# A helical minibinder against ScpB

A tyrosine stands in a loop toward the C-terminal end of ScpB, a subunit of the SMC-Scp complex from Atribacterota. Its ring marks one end of a largely hydrophobic helical surface bordered by charged side chains. This surface is the site for a 66-residue minibinder made of two helices.

Target sequence: MLQNLLEGLLFSSPHPVSLGEMERVTGRNEEEILHALQELKQSYEAREGALAIRRVGKKWQMIVRPQYGALLRERLRRSFSRTLSRSALETLAIVSLYQPVTKVDIDLRRGVDSTQALRTLLRTGLVTVCGRSSAPGRPFLYRVTEKFFQTFGLEGEEELEKLKRLLGEKGYGTAQQIPGPGRSGLAEKM

Starting binder sequence: SMTKEEKEEKAKKAMKFVDDNAADIQAYMEVVDFGNPGKTEEELERLRKKFKEILIALLEYAIARQ

The two are predicted to dock like this:
């Protein structure tokens, strides 16, 4: 029963699943869950089918096995725009630095129109709308997503803020937004 | 602190690093989109680390351009 619940959860989840979420869903402790996950992983390996169970950092995921994933990717059509352009990457950096940020603010900092770059970042899921500004017209506010953190190997907003502080210490002069809620920069020095 | 000229030189170098790794960016985005890239866990960890370096270069570029 535990294995079947975990299998269903991994199948249903579009993202890797944490042990904490598994504990909440199943009501079982971490040791029992880890044992069941290992047995589940081994059973998929023994089947030699299309699916496997993989650990991603501290999370777990059901995947298509690598040999079939490569084949399926080759044979499936998908609509395009495959490369993150230089414009999209520049826009992404500005959003990560100054979020929550409007398109007007992004355009001002880049000196060019960011409509296509934002469309690409929204479509890829690296950026999302997180509200509206109180400015006239109530323009959308943008921020980076969990997919952004996973893609760039960050544990979350906290690590991004640490990077911004490090860049300021190296003499770039403006790596900071106000770090975290109030005094987090001071707490980190303790 | 760095001069304006030093910042511009670093920005140029940072963007060259990003440009040199554009193919890896594309490959990894396909992993995230499909959930399974046909890559081993070790290859994924290597790409993840490289992507953190790419992000740092992008941030350096964006800050230097301010």
């Amino acid at each position: 029963m535990l294995q079947n619940l975990l299998e269903g959860l991994l199948f249903s989840s579009p993202h890797p699943v944490s042990l904490g979420e598994m504990e909440r869903v199943t009501g079982r402790n971490e040791e029992e869950i880890l044992h069941a996950l290992q047995e589940l992983k081994q059973s998929y390996e023994a089947r030699e089918g299309a699916l496997a169970i993989r650990r991603v950092g501290k999370k777990w995921q059901m995947i298509v096995r690598p040999q079939y994933g490569a084949l399926l990717r080759e044979r499936l059509r998908r609509s395009f725009s495959r490369t993150l352009s230089r414009s999209a990457l520049e826009t992404l950096a500005i959003v990560s630095l100054y979020q929550p940020v409007t398109k007007v603010d992004i355009d001002l900092r880049r000196g060019v129109d960011s409509t296509q770059a934002l469309r690409t970042l929204l479509r890829t899921g690296l950026v999302t709308v997180c509200g509206r500004s109180s400015a006239p017209g109530r323009p959308f506010l943008y921020r980076v997503t969990e997919k952004f953190f996973q893609t760039f190997g960050l544990e979350g907003e906290e690590e991004l803020e640490k990077l911004k502080r490090l860049l300021g210490e190296k003499g770039y002069g403006t790596a900071q937004q106000i770090p975290g809620p109030g005094r987090s920069g001071l707490a980190e020095k303790m | 602190s760095m001069t304006k000229e030093e910042k511009e030189e670093k920005a140029k170098k940072a963007m060259k690093f990003v440009d040199d790794n554009a193919a890896d960016i594309q490959a990894y985005m396909e992993v995230v989109d499909f959930g399974n890239p046909g890559k081993t866990e070790e290859e994924l960890e290597r790409l993840r680390k490289k992507f953190k370096e790419i992000l740092i270069a992008l941030l350096e570029y964006a800050i230097a351009r301010q």

Every structure and every effect on binding described here comes from computation, with no experiment behind it. Each design mutates the template, meaning the best design so far, and is compared with it.

## 1. Glu60Ile and Ile63Leu

Predicted binding with Glu60Ile and Ile63Leu improves greatly. Both positions lie late in the binder's second helix. Ile60 rests against target Leu167 and Tyr172, as the glutamate does, but brings no charge to these neighbours. Leu63 keeps the isoleucine's contacts with target Leu97, Leu167 and Tyr172 and also reaches Thr174.

Leucine branches farther from the backbone than isoleucine and generally suits a helix better, so either its shape or the loss of charge at position 60 could explain the gain. This design cannot separate the two. Both mutations enter the template.

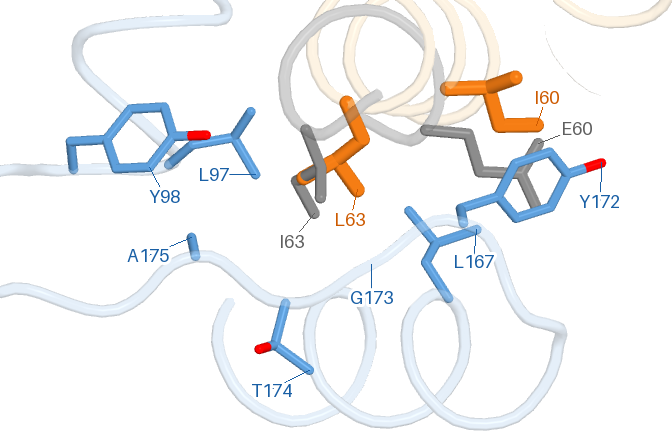
Glu60Ile and Ile63Leu near target Leu97, Leu167, Tyr172 and Thr174, with old side chains in gray, new ones in orange and target residues in blue. In every panel, a dashed line is a polar contact in that particular model; the text goes by what most predictions agree on, which may be fewer bonds.

## 2. Met2Gln

The Met2Gln variant is set against the template, and its computed binding is indistinguishable. In the binder's N-terminal loop, methionine lies against target Gly171 and Tyr172. Glutamine trades that packing for a hydrogen bond to the Gly171 backbone. This edge of the site appears to accept either interaction, and the template keeps Met2.

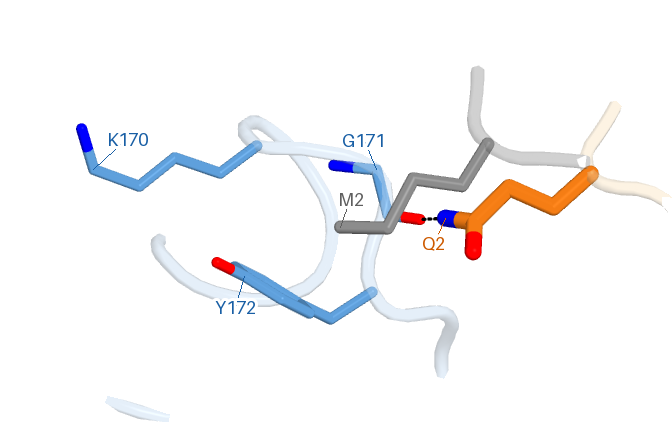
Met2Gln beside target Lys170, Gly171 and Tyr172.

## 3. Phe51Ser

After Phe51Ser, the predicted affinity is much higher. Phenylalanine, on the second helix, touches target Thr151 and Phe152, whereas serine retains only Phe152. Elsewhere, binder Val32 meets target Gln150, and binder Arg48 settles against target Gly153 and hydrogen-bonds to its backbone.

A plausible reading is that the ring is too bulky here, and that removing it lets neighbouring parts of the binder approach the target. Ser51 is carried forward.

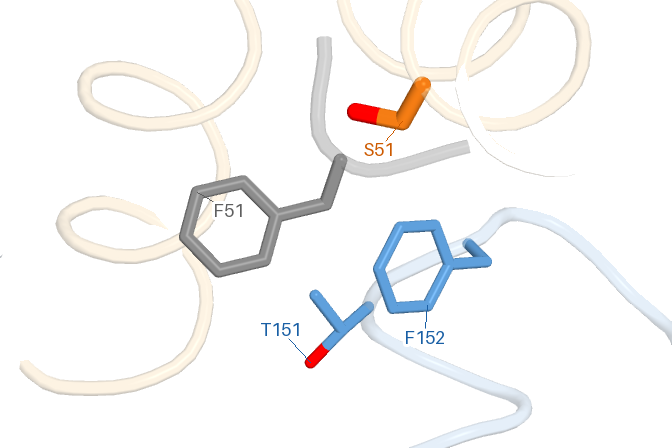
Phe51Ser with target Thr151 and Phe152.

## 4. Ala62Val

Introducing Ala62Val is expected to leave binding intact. Alanine, on the second helix, only grazes target Ala93, Ile94 and Leu97. Valine makes fuller contact with Ile94 and Leu97, while binder Ser51 loses touch with target Phe152. The added packing may be offset by that loss or by valine's lower helix propensity. Ala62 stays.

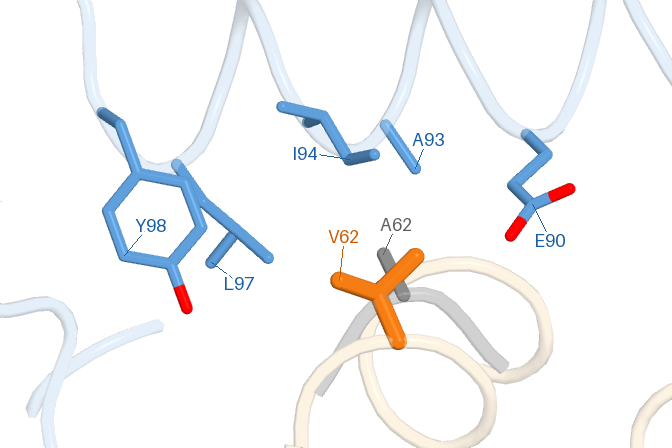
Ala62Val facing target Ala93, Ile94 and Leu97.

## 5. Ile25Leu

Modelled binding with Ile25Leu improves. Isoleucine at this position in the first helix has no lasting contact with the target, but leucine reaches target Phe152. The binder also shifts on the surface: its Glu41 gains a salt bridge to target Lys59, and its Glu30 loses one to target Arg73.

The two side chains are isomers, so the benefit probably comes from shape, with leucine placing its methyl groups against the aromatic ring. The shift may contribute too. Leu25 joins the template.

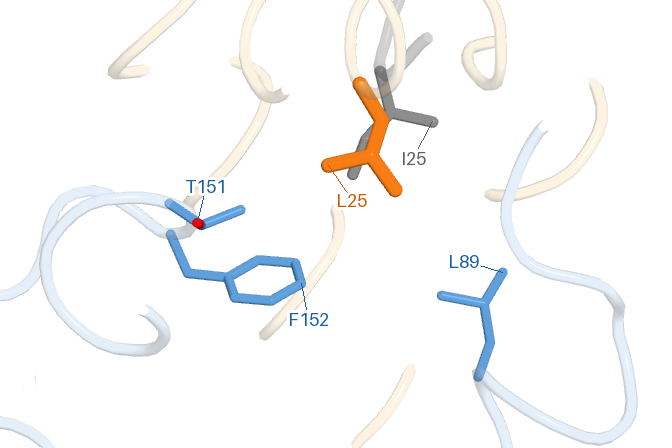
Ile25Leu with target Leu89, Thr151 and Phe152.

## 6. Tyr61Asn and Leu63Trp

Set against the template, the variant with Tyr61Asn and Leu63Trp shows about the same predicted binding. On the second helix, Tyr61 lies along target Glu90 and hydrogen-bonds to it, while the shorter asparagine scarcely reaches it. Trp63 keeps the leucine's partners and adds target Lys164, Gly173 and a hydrogen bond to Tyr98.

A loss at one position may cancel a gain at the other, or both may matter little. Neither mutation is kept.

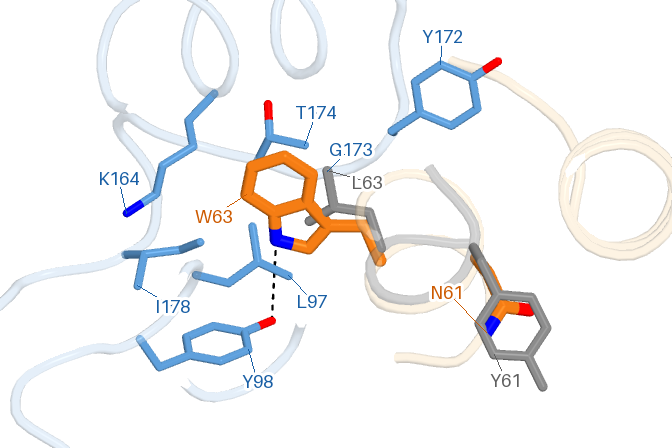
The Tyr61Asn and Leu63Trp mutations, with target Leu97, Tyr98, Lys164 and Tyr172.

## 7. Phe34Trp

After Phe34Trp, the computed affinity is essentially the same. Phenylalanine, late in the first helix, leans on target Leu76, and tryptophan meets target Phe80 instead. The salt bridge from binder Glu41 to target Lys59 also disappears. The larger ring seems merely to exchange one hydrophobic partner for another, and Phe34 remains.

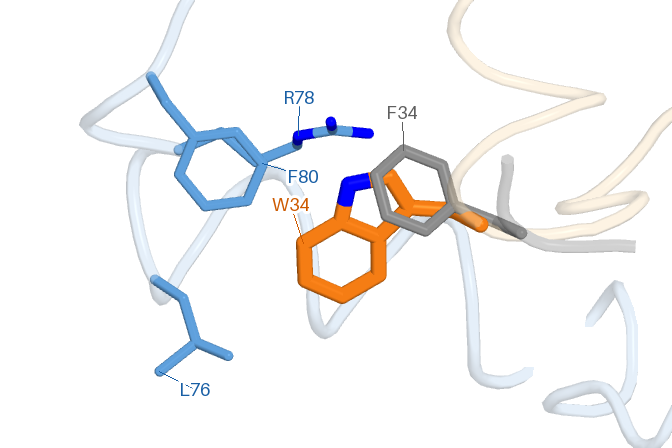
Phe34Trp among target Leu76, Arg78 and Phe80.

## 8. Met15Trp and Ser51Val

Introducing Met15Trp and Ser51Val is predicted to leave binding much as it is. On the first helix, Trp15 keeps the methionine's contact with target Arg86 and extends to Leu89. Val51 presses against target Phe152, which serine only brushes in this template, while binder Arg48 loses its hydrogen bond to target Gly153.

Although the pairing could hide opposing effects, the result suggests that modest size matters more at position 51 than a hydroxyl group. The template is unchanged.

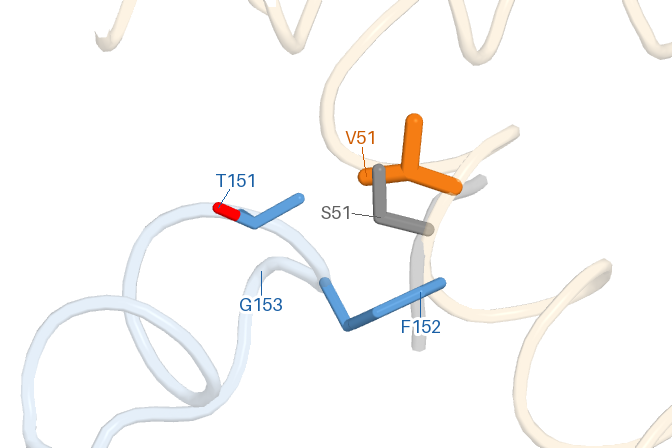
Ser51Val beside target Thr151, Phe152 and Gly153.

## 9. Asp19Asn

Predicted binding with Asp19Asn holds. Aspartate on the first helix forms a salt bridge with target Arg86, and its neutral counterpart finds no stable partner. Arg86 instead hydrogen-bonds to binder Tyr61. That bond may compensate, or the bridge may be worth little, as is common for ion pairs exposed to water. Asp19 is retained.

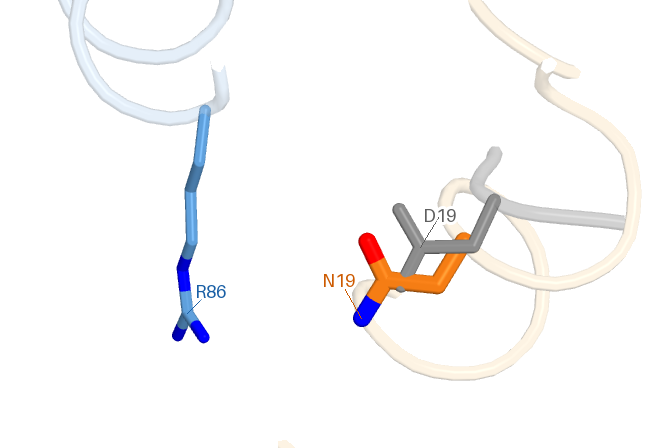
Asp19Asn and target Arg86.

## 10. Phe34Asn and Glu41Asp

The variant carrying Phe34Asn and Glu41Asp is compared with the template, and its modelled binding proves equivalent. Asn34 gives up the ring's contact with target Leu76. On the second helix, Asp41 is a methylene shorter than glutamate and no longer pairs with target Lys59. Since both interactions vanish at no evident cost, this flank probably contributes little. Neither mutation is adopted.

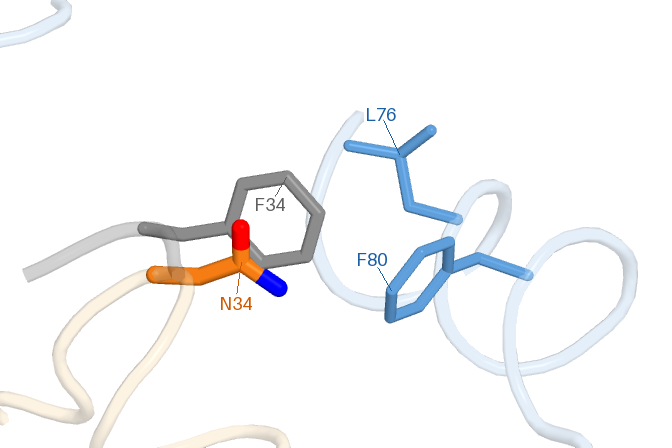
Phe34Asn near target Leu76 and Phe80.

## 11. Glu30Asp

After Glu30Asp, the expected affinity is about the same. In the template, this first-helix glutamate only skims target Arg73, and the shorter aspartate has no persistent target contact. There is apparently little to lose here, and the accompanying exchanges of contacts elsewhere have no clear net effect. Glu30 stays.

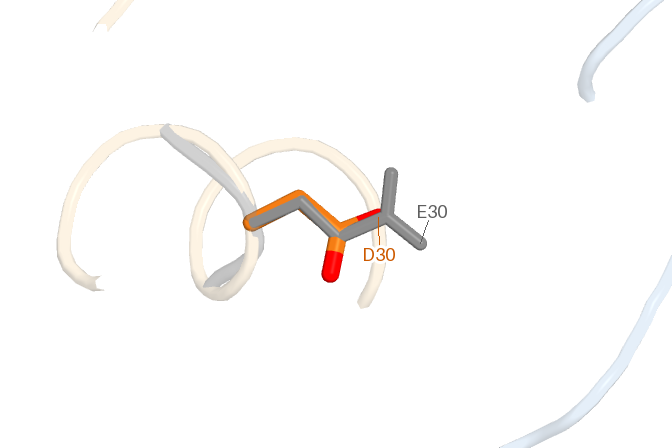
Glu30Asp, with the old binder laid onto the new pose and no target residue near enough to draw.

## 12. Lys10Val and Gln66Ser

Introducing Lys10Val and Gln66Ser leaves computed binding intact. On the first helix, valine touches target Tyr172 just as lysine does, which suggests that the contact needs only hydrocarbon. At the binder's C-terminus, glutamine lies against target Tyr98 and hydrogen-bonds to Arg109. Serine loses the bond and most of the packing, so these terminal contacts look dispensable, at least in this pairing. The template keeps Lys10 and Gln66.

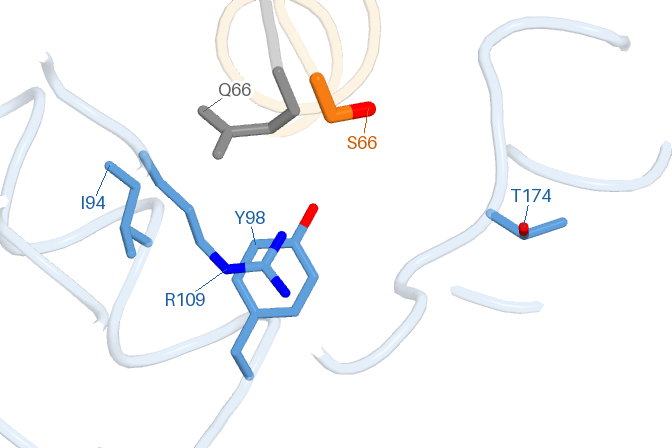
Gln66Ser with target Ile94, Tyr98, Arg109 and Thr174.

## 13. Ile56Leu

Binding with Ile56Leu is predicted to hold. Isoleucine, in the middle of the second helix, contacts target Leu163, and leucine contacts Leu167 instead. The same substitution at binder position 25 creates a contact where there is none, whereas here it only moves one between similar partners, which may explain the different result. Ile56 remains.

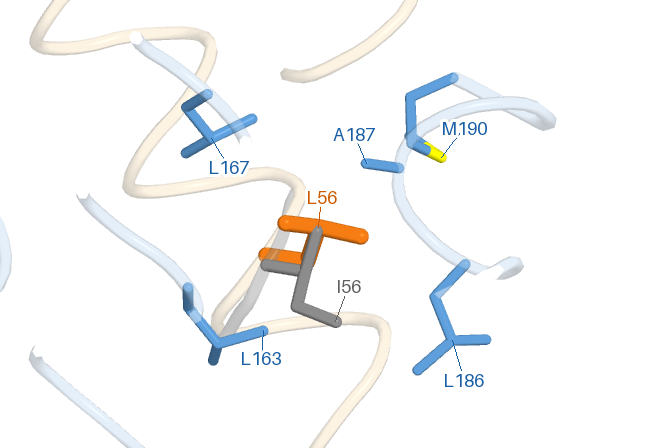
Ile56Leu near target Leu163 and Leu167.

## 14. Asp33Tyr

The Asp33Tyr variant is set against the template, and the two are indistinguishable in predicted binding. Aspartate on the first helix forms a salt bridge with target Lys147. Tyrosine replaces it with packing against target Phe80, Thr124 and Lys147 and a hydrogen bond to the Thr124 backbone. The ion pair and the ring's broader contact seem to be of similar value, and Asp33 is kept.

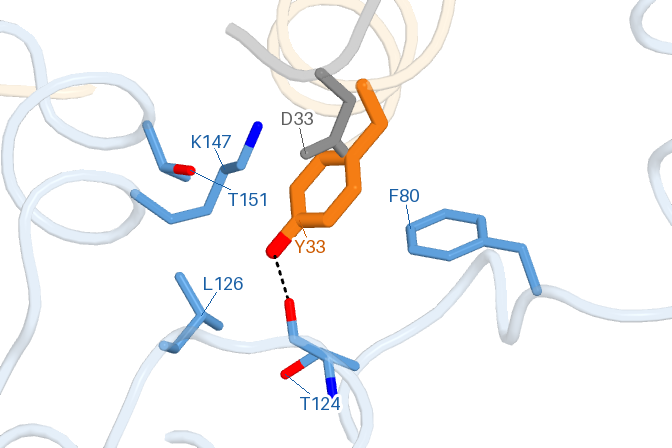
Asp33Tyr among target Phe80, Thr124 and Lys147.

## 15. Ile60Glu

After Ile60Glu, the modelled affinity is about the same. The mutation restores the starting residue, which lies against target Leu167 and Tyr172 as isoleucine does, presumably through its methylene groups.

This points to Ile63Leu as the likelier source of the large gain in design 1, with the caveat that positions 25 and 51 have changed since. The template retains Ile60.

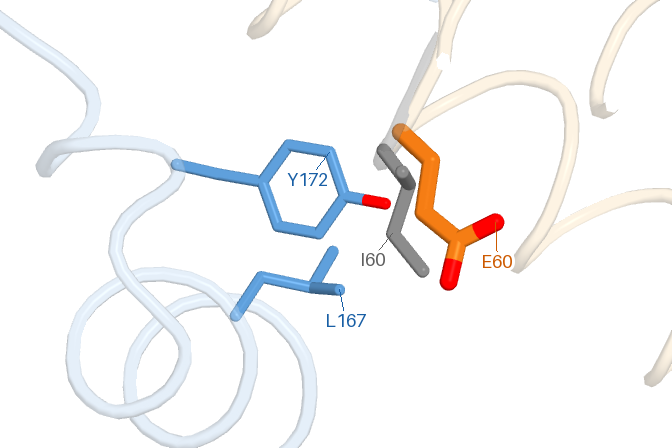
Ile60Glu against target Leu167 and Tyr172.

## 16. Tyr28His

Introducing Tyr28His is expected to leave binding unchanged. Either ring on the first helix rests on target Thr151, and histidine adds a hydrogen bond to that residue's backbone. Binder Arg65 also gains a salt bridge to target Glu90. The contacts do not explain why these additions bring no benefit, though polar groups must shed water to pair. Tyr28 stays.

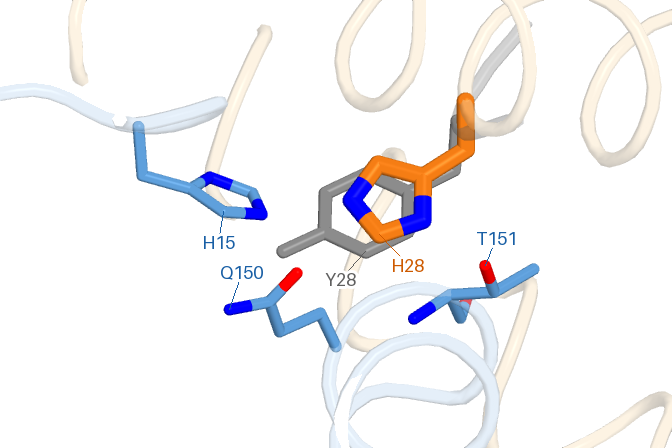
Tyr28His with target His15, Gln150 and Thr151.

## What ScpB asks of a binder

The best design overall is design 5, which carries Ile25Leu, Phe51Ser, Glu60Ile and Ile63Leu. Its predicted binding is far better than that of the starting binder, and its interface is modelled with confidence.

Final binder sequence: SMTKEEKEEKAKKAMKFVDDNAADLQAYMEVVDFGNPGKTEEELERLRKKSKEILIALLIYALARQ

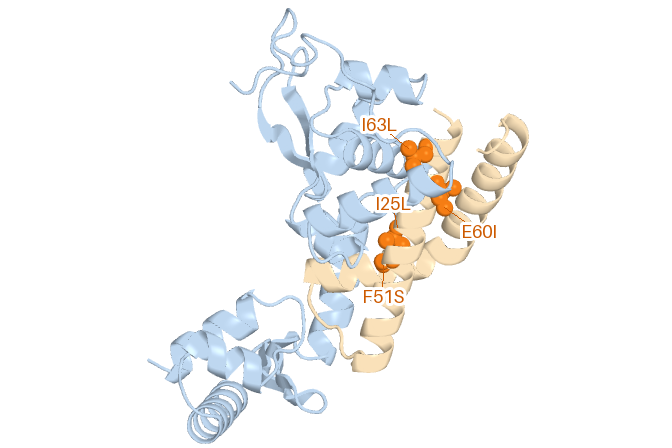
The whole final complex, with the target in pale blue, the binder in pale orange and side chains that differ from the start as orange spheres.

The predictions favor an aliphatic face along the binder's second helix. Leu55 meets target Phe148, Phe152 and Leu154, Leu58 meets target Leu89, and Leu59 meets target Ala93, Leu97 and Leu167. These leucines are never varied, so their importance is inferred from contacts alone. Position 56 accepts isoleucine or leucine. At position 63, against target Leu97, Leu167 and Tyr172, leucine appears preferable to isoleucine, and tryptophan is tolerated alongside Tyr61Asn.

The clearest preferences surround target Phe152. The predictions favor leucine at binder position 25, where it reaches the ring, and a small residue such as serine at position 51. The residues to avoid are phenylalanine at 51, isoleucine at 25 and probably isoleucine at 63.

Binder positions 2, 19, 30, 33, 34 and 60 accept the alternatives tried, and neither extra packing at 62 nor an extra hydrogen bond at 28 raises predicted affinity. For this target, the predictions favor a well-fitted hydrophobic centre over additional contacts around the edge.